# Substitutions in a nanobody designed against FeoA

A lysine projects from a helix of FeoA, a small protein of bacterial ferrous iron transport. The starting nanobody meets it with two phenylalanines and an aspartate, and also pairs its own backbone with a neighboring target strand. All structures and binding outcomes here come from computation rather than experiment.

The target sequence: MIFRSRRAAKALAHHEHEIGCTSLCCAKSGQSLCVTRLCGGANECAKLRELGVREGALVTVLQHGTPILIRIDGARFGIGQSAAENVLCDVIG

The starting nanobody: EVQLVESGGGLVQPGGSLRLSCAASGRTFSSLGMGWFRQAPGKGRELVASIFRDGSITYYPDSVEGRFTISRDNAKRMVYLQMNSLRAEDTAVYYCAADDGTGGFWDYNYWGQGTQVTVSS

Computed backbone of the complex, before any changes:
């Protein structure tokens, strides 16, 4: 039996922790989400945060697709697939 | 230098639709973030739609209630605003604006002269 390194064990635990997260591109119509992380370029993330797509924001998915249509605090966003892959969320309903 | 020219404004009945166009000339259009703003008499200028330079993200404030759609055609150097279900409170001068990234966030550097939209019964 081969012992696994602590780094490999941490990577597996990190992977399992993220199993409960979804990127916005995989969200379904009608889901409620909470934004947990923005993984895109720094300038684009700053613009997203100023528009209200920020860590902790509560998201309603209006329509799954390309672009995915979402609502945050009454504002609406159309988010293309590659950008949606960079918005990580927890499903909350 | 970027020049922006709006067109498509006019008089429309409540509940009607109008499509505004913005033609851009000058710098490479595909490097510009684009937005539409409006200014009603006696009011401040209000963002009504924006689109990232690659088209990946569009944004609309709550005030337009899902009635407006921004789009861009980088090959034609055009930005459009489709306005549906128009109301009297949408009456304003509409401006196309461009963000070339040289200023701070929300710093639209170039502006068109505006096109009048009037919604009246």

Residues are numbered sequentially along each chain, not by an antibody scheme, and the lysine is target K47.

1. The first step combines F52Q in CDR2 with F105L in CDR3. Binder F52 lies against target E44, K47 and L48, and binder F105 against target A46, K47 and E50. Predicted binding is diminished, so the starting design remains the running best. The variant cannot be placed reliably on the target. Losing aromatic surface may be the cause, but the two effects cannot be separated.

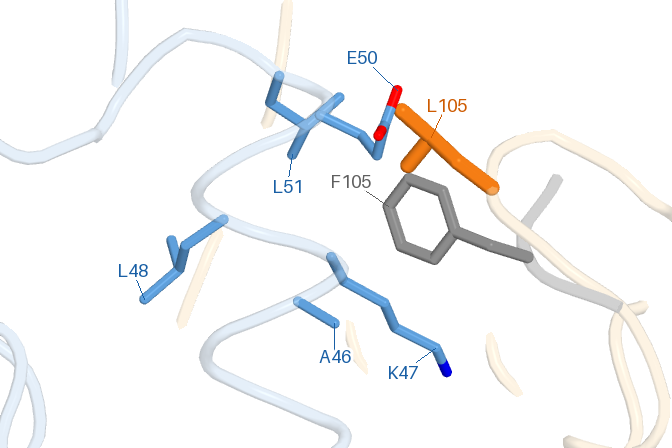
F105L is laid onto the earlier pose near target A46, K47 and E50, with the old side chain gray, the new one orange and target residues blue. In every panel, a dashed line is a polar contact in that particular model; the text follows the consensus of the predictions, so the two can differ.

2. Next come I57V and F105Y together. Binder I57, in CDR2, touches target L48, I79 and A83, while binder F105 rests on the target helix. This variant's predicted binding is far stronger than that of the running best, and both substitutions are carried forward. The smaller V57 keeps target L48 and I79, and Y105 packs against only target A46. The shrinking contacts do not explain the gain, and neither substitution can take the credit alone.

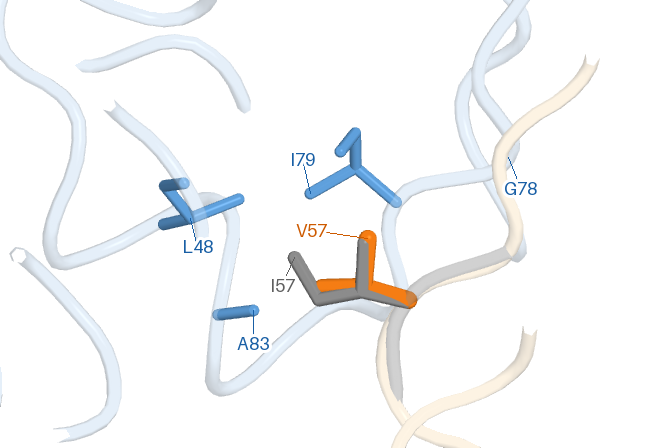
I57V is shown with target L48, I79 and A83.

3. S50P changes a CDR2 serine that only grazes target L51. It renders the modelled binder far less sticky and is dropped. No dependable binding position emerges. Proline restricts the backbone and removes an amide hydrogen, so it may distort the strand leading into binder F52.

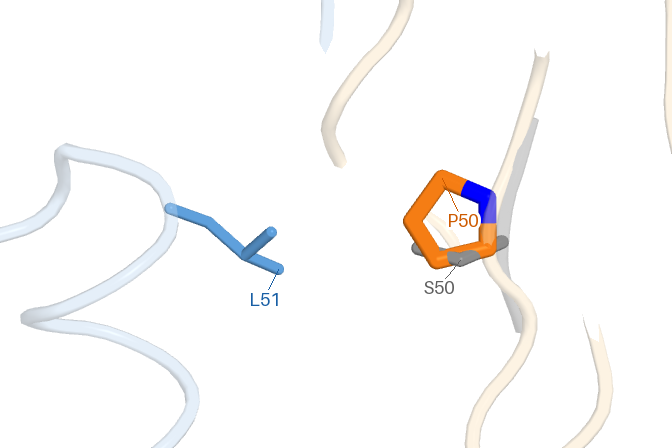
S50P is laid onto the earlier pose beside target L51.

4. F52R puts a positive charge in place of the ring lying against target E44, K47 and L48. Binding is expected to be far worse than that of the running best, so F52 stays. The variant's placement is uncertain. Arginine could in principle pair with target E44, but it would sit near the positive K47 and probably cover L48 poorly.

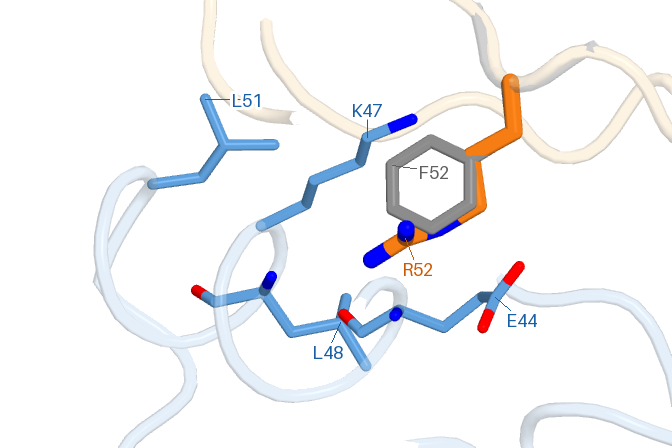
F52R is laid onto the earlier pose near target E44, K47 and L48.

5. T58V alters a CDR2 threonine that hydrogen bonds to the backbone of target G78 through both its backbone and its side chain. Computed binding deteriorates sharply, and T58 is retained. The model finds no convincing arrangement for the pair. Valine has nearly the same shape but no hydroxyl, which suggests that the side-chain hydrogen bond matters.

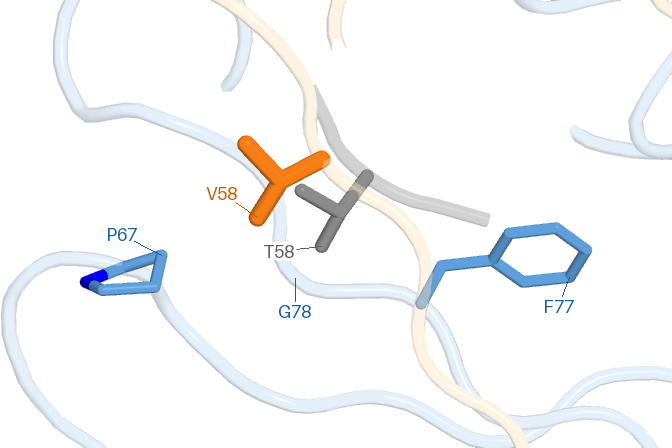
T58V is shown with target P67, F77 and G78.

6. Here F52M is examined, replacing the ring over target E44, K47 and L48 with a flexible, nonpolar chain. Predicted binding is greatly diminished, and the running best stands. Again the binder has no reliable placement. Hydrophobicity alone seems insufficient, perhaps because a flat, rigid ring fits this helix surface better.

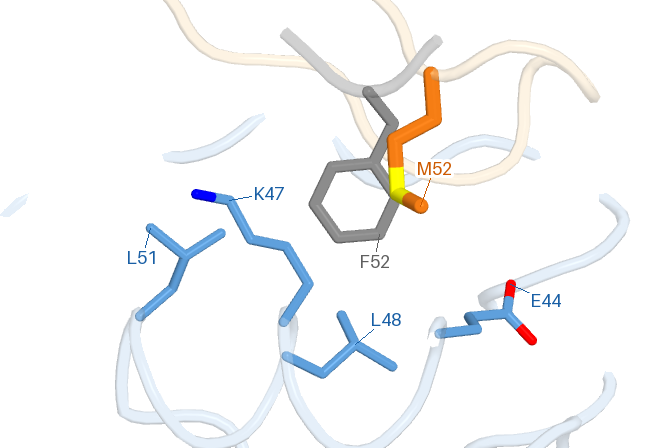
F52M is shown with target E44, K47, L48 and L51.

7. S56L enlarges a CDR2 serine whose backbone hydrogen bonds to that of target G80. The variant's computed binding is far weaker than that of the running best, and it is set aside. Its position on the target is unresolved. Leucine could make the same backbone bond, but its bulk may crowd the target or disturb the CDR2 turn.

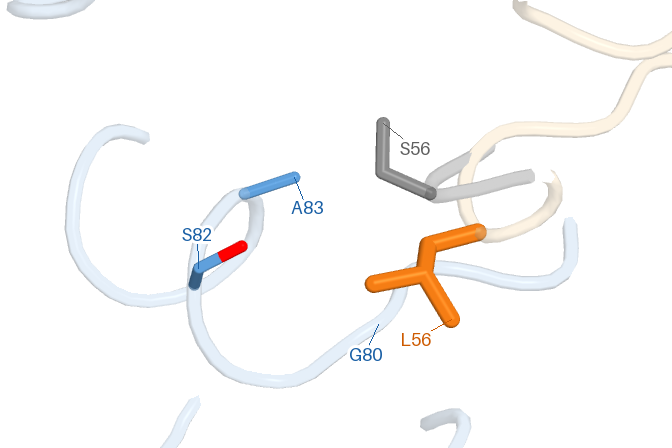
S56L is laid onto the earlier pose near target G80, S82 and A83.

8. G101Y adds a ring at a CDR3 glycine with no consistent target contact. It makes the binder stickier in the prediction and joins the running best. Y101 lies against target N43 and K47. The gain plausibly comes from covering more of the helix, since a ring can rest along the nonpolar stem of a lysine.

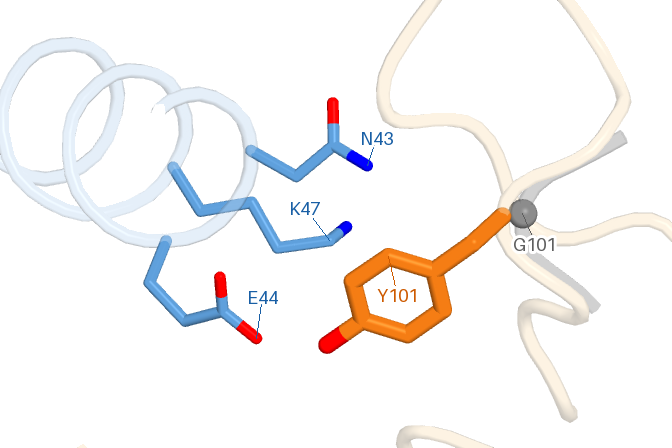
G101Y is shown with target N43, E44 and K47.

9. R53K keeps the charge of a CDR2 arginine that forms a salt bridge with target E44. Binding is expected to be worse than that of the running best, so R53 stays. K53 hardly reaches target E44, and binder Y101 loses target N43. Arginine's longer reach and forked tip probably suit this bridge better.

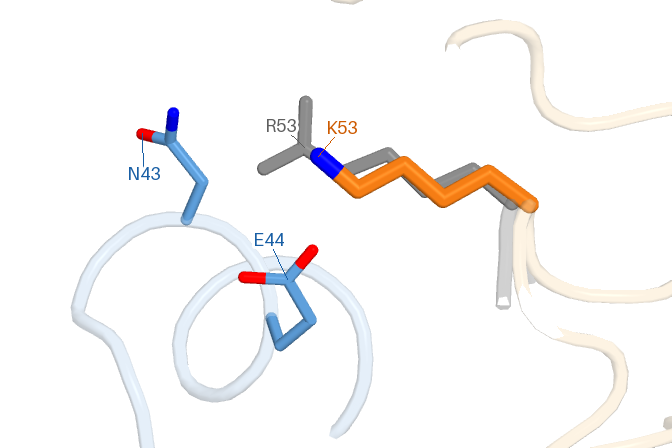
R53K is shown with target N43 and E44.

10. S56G removes the side chain from the serine paired with target G80. Predicted binding deteriorates greatly, and the substitution is dropped. No trustworthy complex results. Crowding cannot explain this loss, so serine may help hold the turn in shape, where glycine would loosen it.

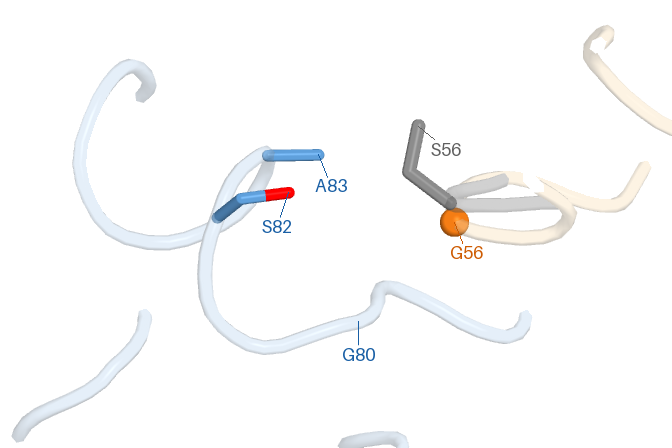
S56G is laid onto the earlier pose near target G80, S82 and A83.

11. Here S56Y is examined, placing an aromatic ring at the same backbone link to target G80. Computed binding is greatly diminished, and S56 remains. This variant also lacks a clear placement. With larger and smaller replacements all losing, serine's combination of small size and polarity appears important.

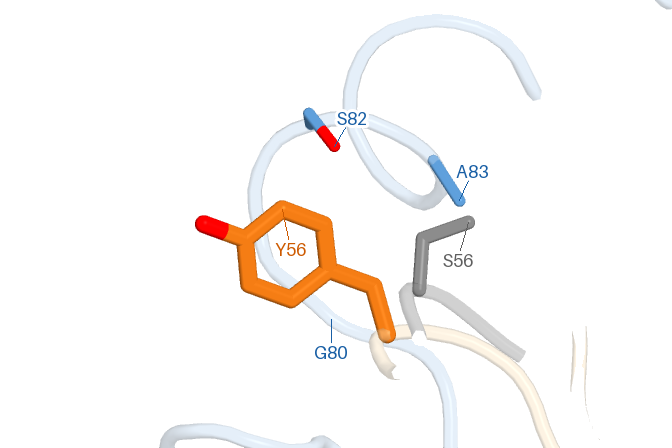
S56Y is laid onto the earlier pose near target G80, S82 and A83.

12. Y59R replaces the CDR2 tyrosine that covers target L51, A75 and F77. This variant's predicted binding is far weaker than that of the running best, so Y59 is kept. R59 touches the same residues. Binder F52 gains target L51, binder D62 gains a salt bridge to target R71 and a backbone hydrogen bond to target G74, and binder Y101 loses target N43. The cost of placing a charge on a nonpolar patch likely outweighs the added contacts.

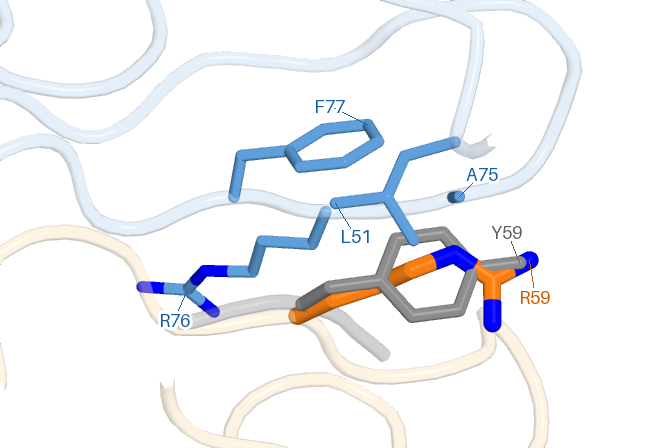
Y59R is shown with target L51, A75 and F77.

13. W106I shrinks a CDR3 tryptophan that, in the running best, leans only on target K47. It renders the modelled binder stickier and is carried forward. I106 contacts target K47, E50 and L51, and its backbone hydrogen bonds to E50, although binder Y101 loses target N43. The smaller side chain may let the loop settle closer to the helix.

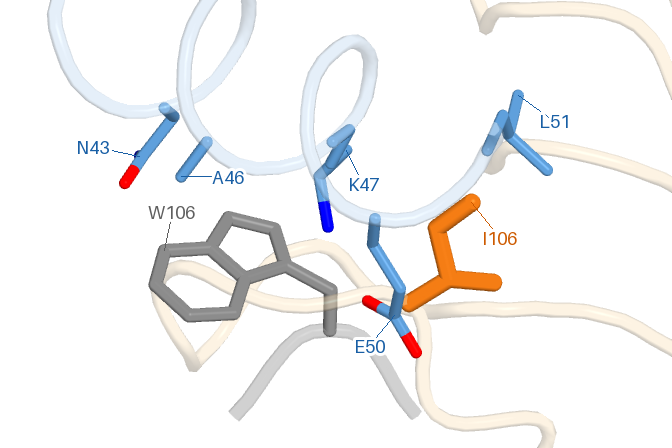
W106I is shown with target K47, E50 and L51.

14. G103E adds a negative charge at a CDR3 glycine that brushes target N43 and K47. Binding is expected to be about equal to that of the running best, which keeps G103. E103 makes a hydrogen bond to target K47 through its backbone, but no salt bridge appears. The acidic side chain may simply face solvent.

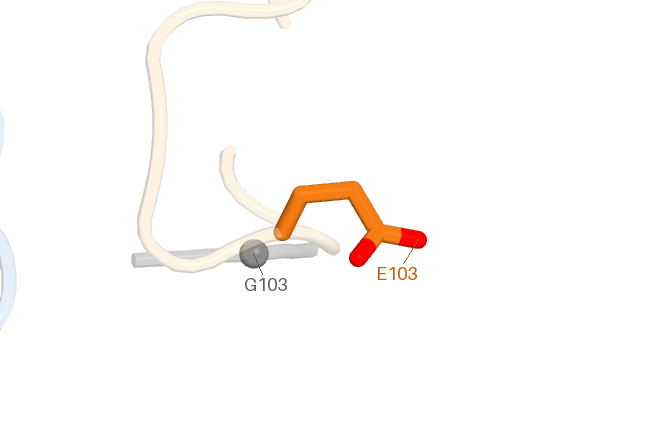
G103E is shown with no target residue close enough to draw.

15. F52I puts a branched, nonpolar side chain at the position covering target E44, K47 and L48. Computed binding deteriorates steeply, and F52 stays. The binder cannot be positioned with confidence. Together with the arginine and methionine results, this points to a need for the ring's shape, though no other aromatic residue is tested.

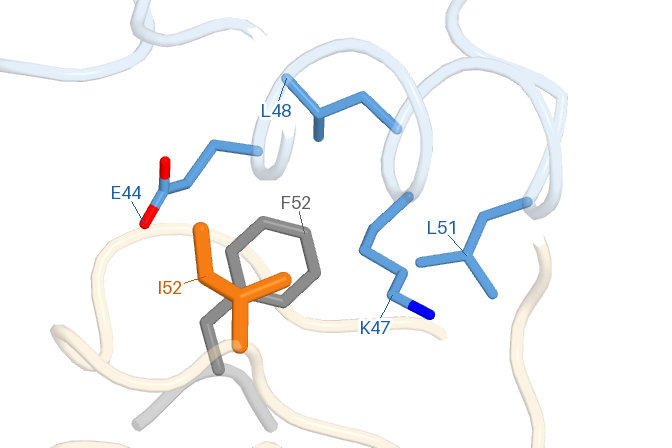
F52I is shown with target E44, K47, L48 and L51.

16. Here T58Y is examined, exchanging the threonine bonded to target G78 for a much longer residue that also carries a hydroxyl. Predicted binding is greatly diminished, and the running best stands. The binder shifts, and Y58 makes no lasting contact. Binder F52 loses target E44, and binder V57 loses target I79. As with valine, the likely problem is the loss of a hydroxyl close to the backbone, here compounded by bulk.

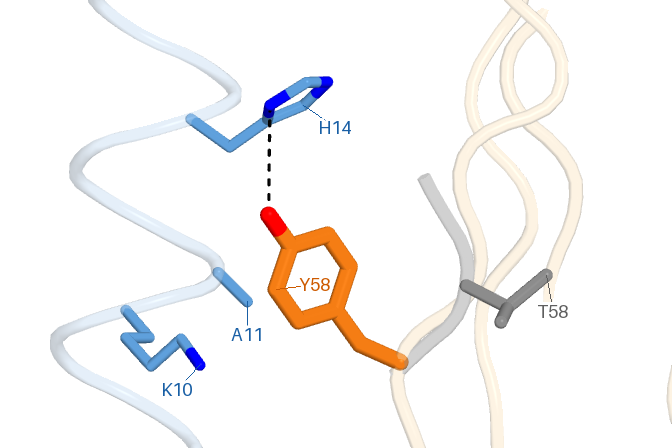
T58Y is shown with the old binder laid onto the new pose, near target K10, A11 and H14.

The overall best design carries I57V, G101Y, F105Y and W106I. Its predicted binding is far stronger than that of the starting nanobody, and its interface is modelled with confidence.

The final sequence: EVQLVESGGGLVQPGGSLRLSCAASGRTFSSLGMGWFRQAPGKGRELVASIFRDGSVTYYPDSVEGRFTISRDNAKRMVYLQMNSLRAEDTAVYYCAADDYTGGYIDYNYWGQGTQVTVSS

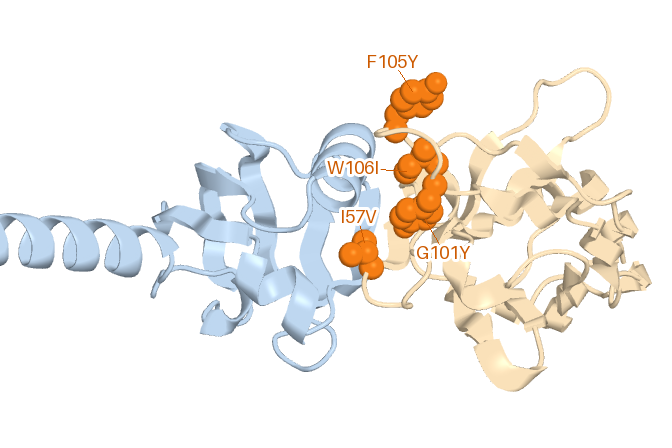
The whole final complex has the target in pale blue and the binder in pale orange, with I57V, G101Y, F105Y and W106I as orange spheres.

The predictions favor a binder that holds both the target's strand and its helix. Along the strand, binder S56, T58 and Y60 pair their backbones with target G80, G78 and R76, and small hydroxyl side chains are preferred at 56 and 58. Binder V57 and Y59 supply uncharged cover for target L48, L51, A75, F77 and I79. On the helix, the predictions favor phenylalanine at binder position 52 and arginine at 53 to bridge to target E44.

The binder's CDR3 is more accommodating and gathers around target K47, with an acid at 99, a ring at 101, the backbone of Y105 and a compact, nonpolar side chain at 106. The models disfavor proline at binder position 50, nonaromatic residues at 52, lysine at 53, glycine or bulk at 56, loss of the short hydroxyl side chain at 58, and arginine on the nonpolar patch beneath 59.